User: How can a nanobody grip a patch of HicA-like toxin where aromatic and aliphatic side chains lie among charged ones? It has to cover greasy surface without stranding the charges nearby.

Target: MARVKKFDLVELDKDGWFSAKVSGKFRGLVEKTGRSNYTLHLGKRDVTNFKTKKALETWLTEKWA

Starting nanobody: QVKLEESGGGSVQAGGSLRLSCAASGHGVRFLAMGWFRQVPGKEREGVARIIVGGDSTWYADSVRDRFTISQDNAKNTVYLQMNSLKLEDTAIYYCTLRALVLDPSLKVIRVWGQGTQVTVSS

Computed backbone of the complex, before any changes:
Amino acid sequence: MARVKKFDLVELDKDGWFSAKVSGKFRGLVEKTGRSNYTLHLGKRDVTNFKTKKALETWLTEKWA
Amino acid sequence: QVKLEESGGGSVQAGGSLRLSCAASGHGVRFLAMGWFRQVPGKEREGVARIIVGGDSTWYADSVRDRFTISQDNAKNTVYLQMNSLKLEDTAIYYCTLRALVLDPSLKVIRVWGQGTQVTVSS
């Protein structure tokens, strides 16, 4: 059965951009603008206004079970 | 293996317009974001505009907001920068750039730079 879901936010160029992965799979680009704003880019649809890294992690891991 | 083919640029009088184009090609990658940086010799390179490939999300530097428009043609993997109301301070080398996801077990996101194109605005 399943492995434990693992959320990784991999810093790209020290410019506030990250690659978000869940269990080793790429799930989107993330842009950190300021201390309390993470914008997730999913191609055609942006998902915005996560105030914390944890909120972003929770949303992604629930969506991409 | 990933290549960026830039076109456009050149010289124009202040108040004029130019359009830059950048086409991405390559195998084994997924294109994620494209855009432009610019650099004046002796200064740090600055971001100008970017667009999320296949989406509507755009970003612009404050210095170009409302004068420059970035757009894309997804069928051609090409982005365009329409540069209106050009000012002397827009003179720079403009570099197309791409973030791409490498489709192998690493799943790294890489950045690719174009060769750059000169934009010169004169009075």

Advisor: In the starting model, the nanobody's three binding loops, the CDRs, cover the target's Leu12, Trp17 and Phe26, while its arginines pair with the target's Asp13, Asp15 and Glu31. Numbering is sequential along each chain, not by an antibody scheme. Every structure and effect on binding here comes from computation, not experiment. Each variant is compared with the template, the best design so far.

User: What does L101W do in the binder's CDR3?

Advisor: It comes out behind in the prediction. Leu101 rests against the target's Phe26, whereas the tryptophan variant has no reliable binding pose. The larger ring may not fit.

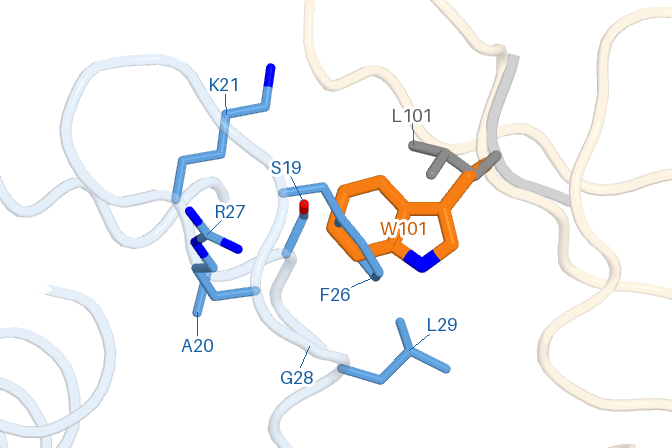
L101W overlaid on the template's pose, with the old side chain gray, the new one orange and target residues, including Lys21, Phe26 and Leu29, blue. Each close-up shows one of several predicted models, with close polar atoms joined by dashes; the description keeps to bonds found in a majority of the models.

User: And R111K, in the same loop?

Advisor: This is expected to enhance affinity greatly, and it becomes the template. Arg111 forms salt bridges with the target's Asp13 and Asp15; lysine keeps the charge but only grazes them. Elsewhere, binder Ile52 gains contact with target Gly43, and binder Val109 with target Ser19. The shorter side chain may let the nanobody settle differently, though the local contacts don't explain the gain.

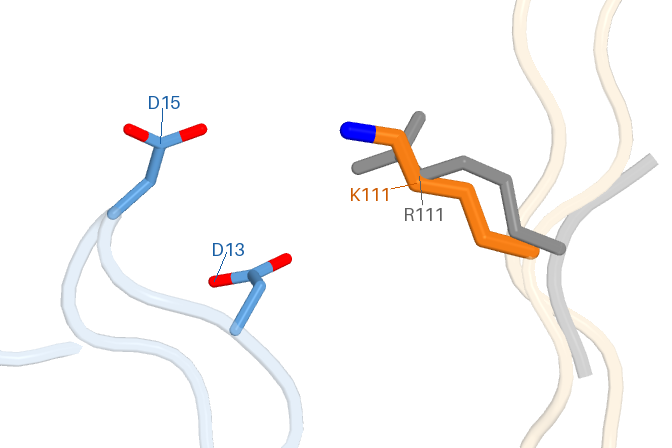
R111K beside target Asp13 and Asp15.

User: How about L32W in CDR1?

Advisor: It is predicted to be severely damaging. Leu32 lies against the target's Phe26, and with tryptophan the nanobody cannot be placed with confidence. Crowding is a plausible cause.

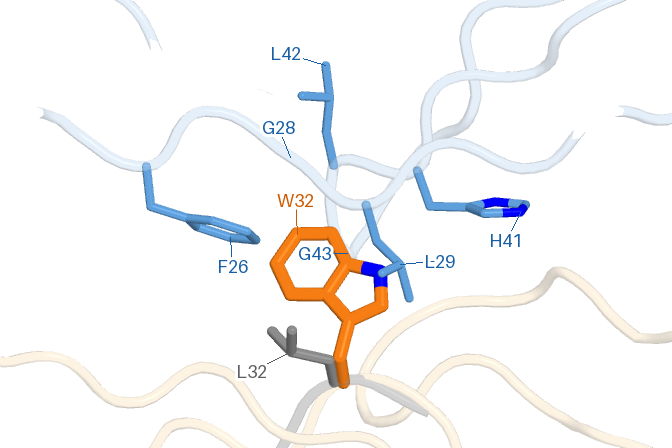
L32W overlaid on the template's pose, near target Phe26, Leu29 and His41.

User: What happens with V53R in CDR2?

Advisor: The variant falls far behind in the prediction. Val53 only brushes the target's Gly43, yet arginine leaves the pose uncertain. So faint a contact explains little; losing a branched side chain might alter the loop's shape.

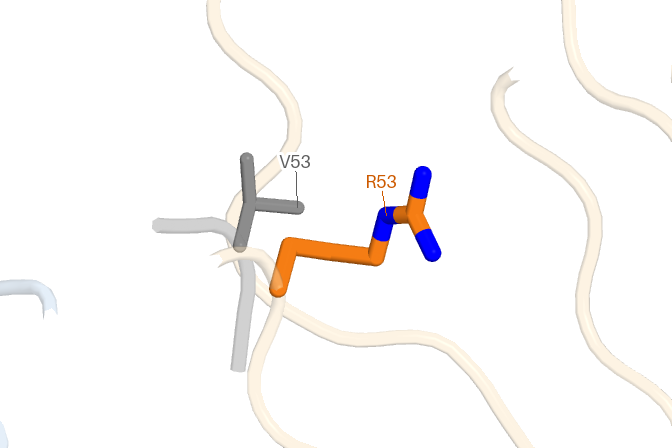
V53R, with no target residue near enough to draw.

User: And V109E in CDR3?

Advisor: It is predicted to destabilize the complex strongly. Val109 nestles among the target's Leu12, Ser19 and Phe26, and no dependable pose emerges with glutamate. Burying a carboxylate on this mostly nonpolar surface is probably costly.

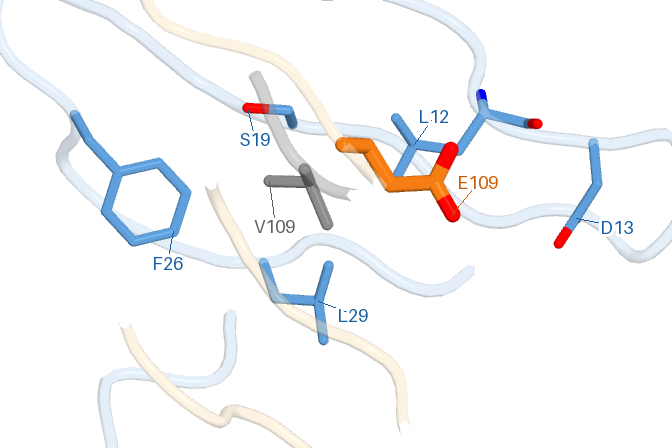
V109E overlaid on the template's pose, near target Leu12, Ser19 and Phe26.

User: What about R99F, also in CDR3?

Advisor: It comes out ahead in the prediction and joins R111K in the template. Arg99 pairs with the target's Asp13 and leans on its Trp17 and Leu29. Phenylalanine gives up the salt bridge, keeps the other two contacts and adds target Leu12, suggesting that a nonpolar ring suits this cluster. Binder framework residue Phe37 also meets target Asp15, and binder Lys111 now presses against target Asp13.

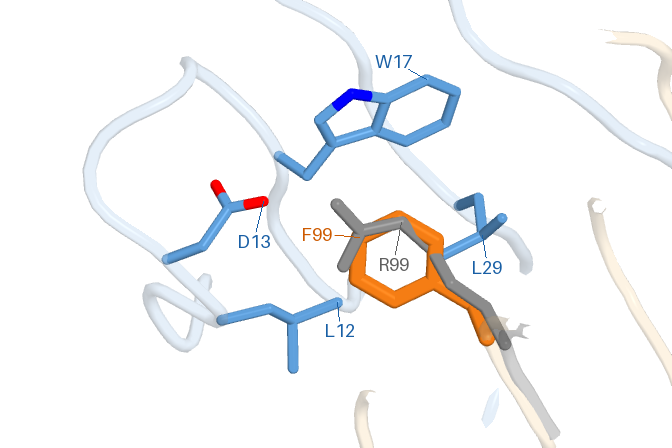
R99F among target Leu12, Asp13, Trp17 and Leu29.

User: How does K111L fare in that loop?

Advisor: A large reduction in affinity is expected. In this template, Lys111 forms salt bridges with the target's Asp13 and Asp15, while leucine merely skims its Leu12 and Asp13. Binder Leu32 and Phe99 lose target Leu29, and binder Leu107 loses its backbone hydrogen bond to target Lys21. A new salt bridge from binder Glu44 to target Lys14 apparently cannot compensate. The acidic loop seems to need a positive partner.

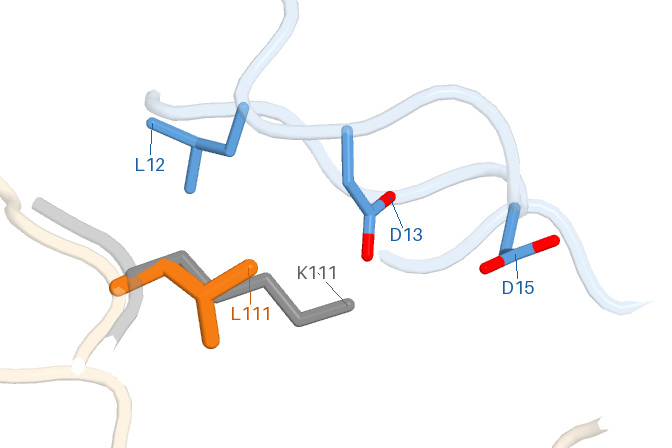
K111L beside target Leu12, Asp13 and Asp15.

User: And F99L in CDR3?

Advisor: That is predicted to be highly damaging. Leucine touches the same target residues as phenylalanine, Leu12, Trp17 and Leu29, so the partners alone don't explain it. A broad, flat ring may cover them more completely.

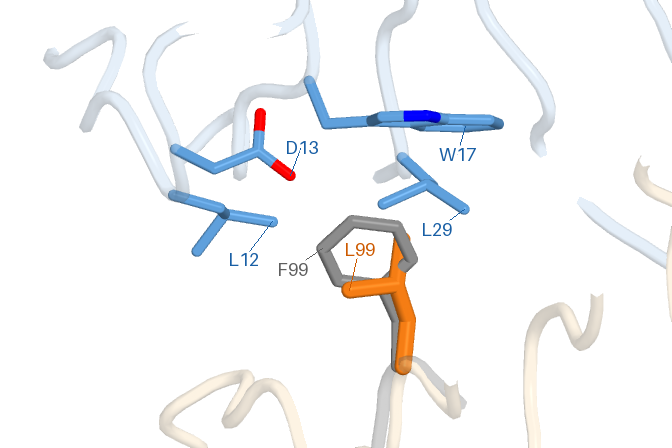
F99L among target Leu12, Asp13, Trp17 and Leu29.

User: What does I52Q do in CDR2?

Advisor: It is expected to reduce affinity sharply. Ile52 fits against the target's His41 and Gly43, but the glutamine variant finds no convincing pose. A flexible, polar side chain is probably a poor replacement for that compact hydrocarbon.

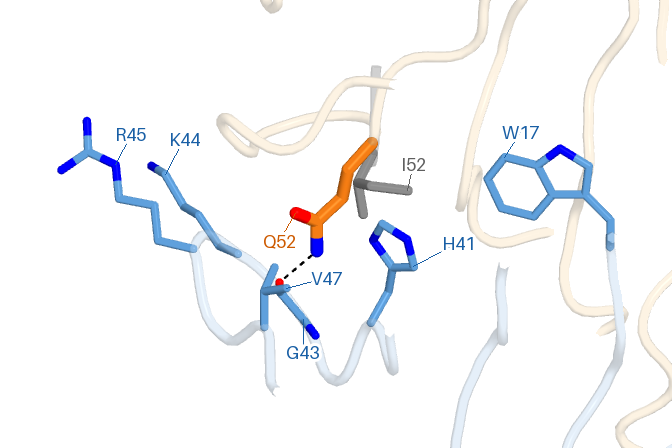
I52Q near target Trp17, His41 and Gly43.

User: What about S106T in CDR3?

Advisor: It is predicted to be tolerated, with essentially no change, so the template keeps serine. Ser106 makes only glancing contact with the target's Lys21, while threonine forms a backbone hydrogen bond to it. Such a bond needs no particular side chain, and serine makes it in the starting design.

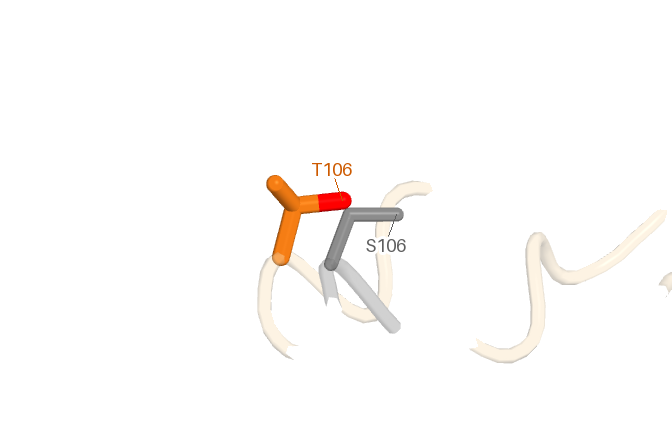
S106T, with no target residue near enough to draw.

User: And G54S in CDR2?

Advisor: The prediction puts it behind. Gly54 lightly touches the target's Gly43 and Lys44. Serine sits more firmly on Gly43, but binder Ile52 loses that same residue, and binder Leu32 loses target Leu29. Adding a side chain may push more useful contacts apart.

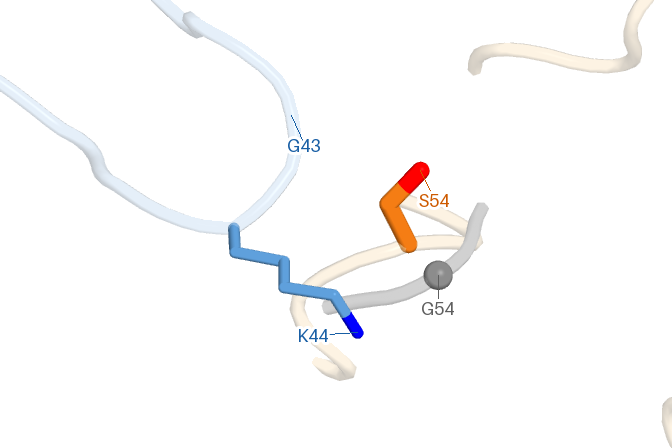
G54S beside target Gly43 and Lys44.

User: How about its neighbor, G55A?

Advisor: This substitution is predicted to destabilize the complex. Alanine, like glycine, hardly reaches the target's Gly43 and Lys44. Binder Ala33 gains target Trp17, but binder Ile52 leaves target Gly43, and binder Leu107 loses its backbone bond to target Lys21. The loop may depend on glycine's conformational freedom.

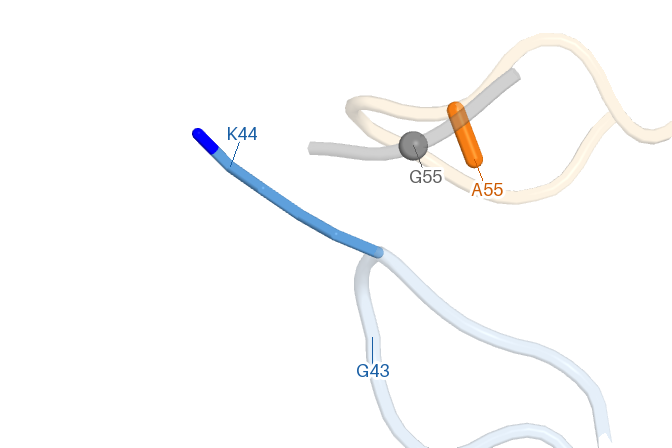
G55A beside target Gly43 and Lys44.

User: What happens with L32P in CDR1?

Advisor: It comes out far behind in the prediction. Leu32 covers the target's Phe26 and Leu29, and the proline variant has no trustworthy pose. Proline has less reach and constrains the backbone, and either could matter. Together with L32W, this suggests that leucine's size and shape suit the spot.

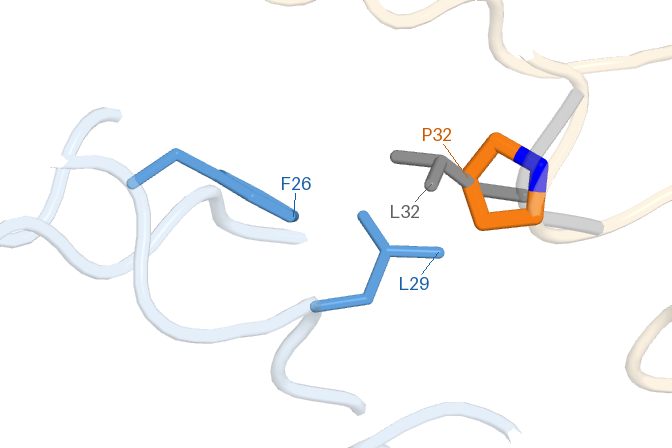
L32P overlaid on the template's pose, near target Phe26 and Leu29.

User: And R50E in CDR2?

Advisor: Severe destabilization of the complex is predicted. Arg50 lies against the target's Trp17 and forms a salt bridge with its Glu31. With glutamate the binding mode is unresolved, plausibly because attraction to Glu31 turns into repulsion.

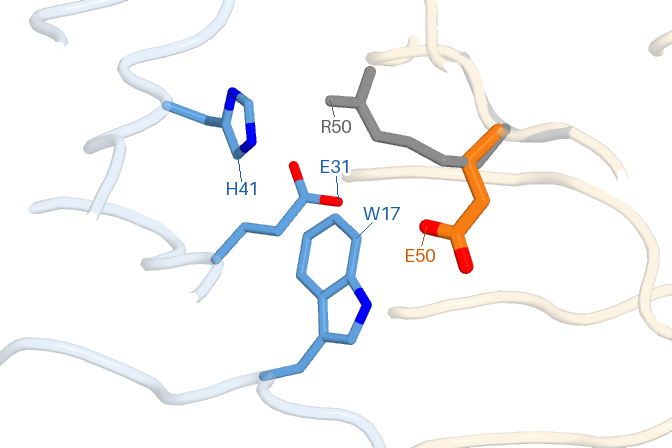
R50E overlaid on the template's pose, near target Trp17, Glu31 and His41.

User: What does F99T do in CDR3?

Advisor: Affinity is expected to drop steeply. Phe99 spans the target's Leu12, Trp17 and Leu29, whereas the threonine variant cannot be positioned reliably. Threonine is probably too small and polar to cover that cluster.

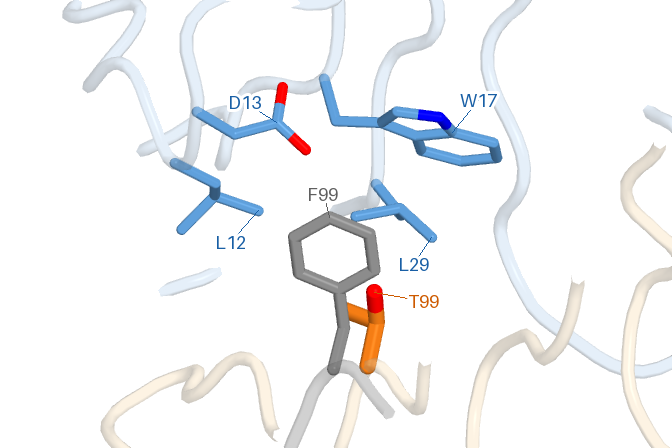
F99T among target Leu12, Asp13, Trp17 and Leu29.

User: How does L107E fare in the same loop?

Advisor: It is predicted to be advantageous and is carried into the template. Leu107 makes a backbone hydrogen bond to the target's Lys21. Glutamate instead lies along the target's Lys25 and Phe26 and hydrogen-bonds to the backbone of Phe26. The nearby lysines may welcome its charge, although no salt bridge appears. Having a polar partner could be what separates this glutamate from the one in V109E.

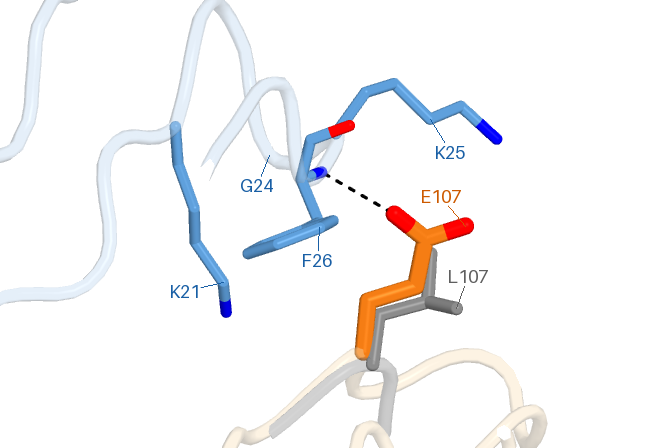
L107E near target Lys21, Gly24, Lys25 and Phe26.

User: What about F99L on this template?

Advisor: Again it lands far behind in the prediction. Leucine keeps the target's Trp17 and Leu29 but this time loses its Leu12, consistent with the ring covering more of the cluster.

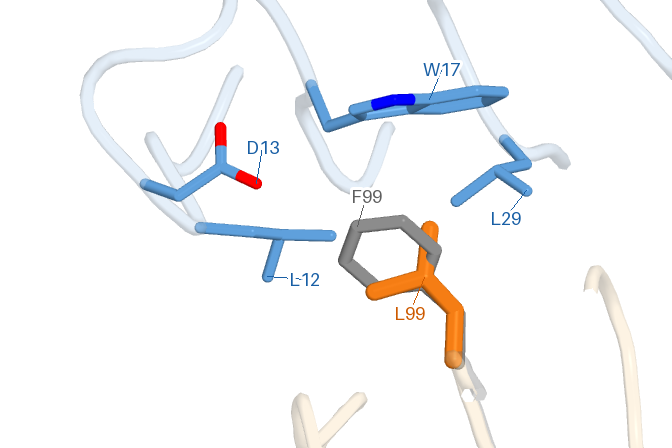
F99L in the Glu107 template, among target Leu12, Asp13, Trp17 and Leu29.

User: And I110V in CDR3?

Advisor: The two come out level in the prediction, and the template stays. Neither side chain makes lasting contact with the target, which probably explains why removing a methyl group matters so little.

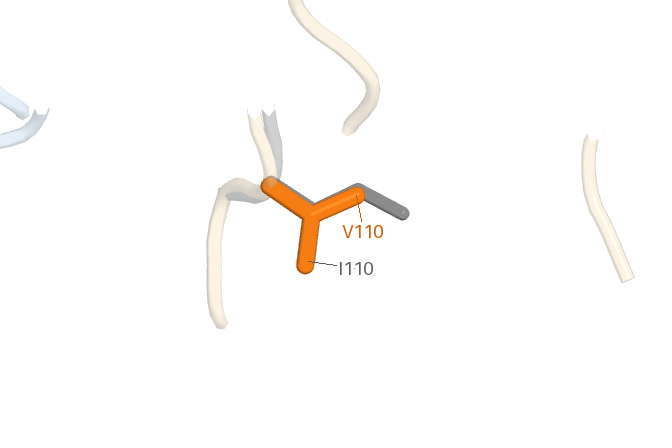
I110V, with no target residue near enough to draw.

User: What does F99I do in that loop?

Advisor: It is expected to reduce affinity. Isoleucine retains phenylalanine's contacts with the target's Leu12, Trp17 and Leu29, but presumably fits them less well than a ring. The contacts don't clearly explain why it suffers less than leucine.

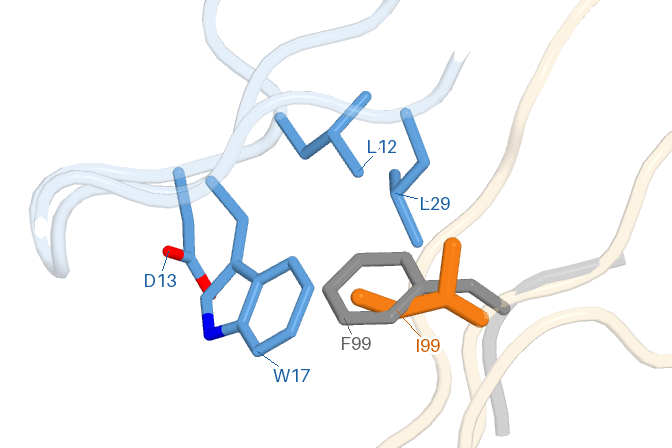
F99I among target Leu12, Asp13, Trp17 and Leu29.

User: Which design is best overall?

Advisor: The one carrying R99F, L107E and R111K, all in CDR3. It comes out far ahead of the start in the prediction, with a confidently modelled interface.

Final nanobody: QVKLEESGGGSVQAGGSLRLSCAASGHGVRFLAMGWFRQVPGKEREGVARIIVGGDSTWYADSVRDRFTISQDNAKNTVYLQMNSLKLEDTAIYYCTLFALVLDPSEKVIKVWGQGTQVTVSS

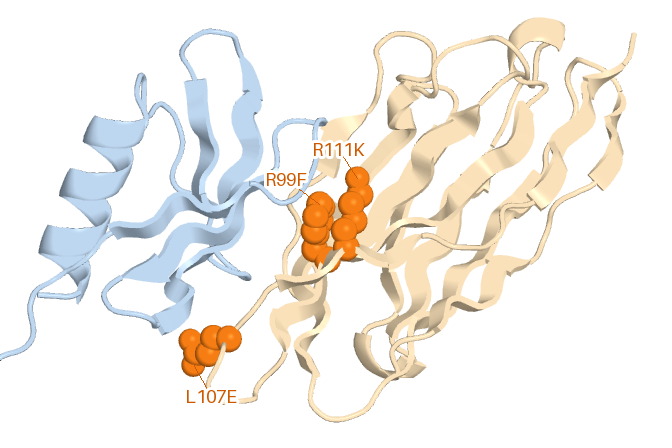
The whole final complex, with the target pale blue, the binder pale orange and the side chains changed by R99F, L107E and R111K as orange spheres.

User: So what does this target want from a binder?

Advisor: The predictions favor a closely fitted nonpolar center. Binder position 99 does best with phenylalanine over the target's Leu12, Trp17 and Leu29. Modest aliphatic side chains, the binder's Leu32, Leu101 and Val109, surround target Phe26, and binder Ile52 meets target His41 and Gly43.

Around that center, they favor matched polar partners: binder Arg50 for target Glu31, binder Glu107 for the backbone of target Phe26, and lysine rather than arginine or leucine at binder position 111 for target Asp13 and Asp15. In the final model, binder Phe37 and Arg45 also engage target Asp15, and binder Ser57 bonds to target Asp46, though no variant tests them.

Conservative substitutions at binder positions 106 and 110 appear tolerated. The predictions argue against tryptophan at 32 or 101, proline at 32, smaller side chains at 99, glutamate at 50 or 109, glutamine at 52, arginine at 53, and added side chains on the binder's Gly54 and Gly55.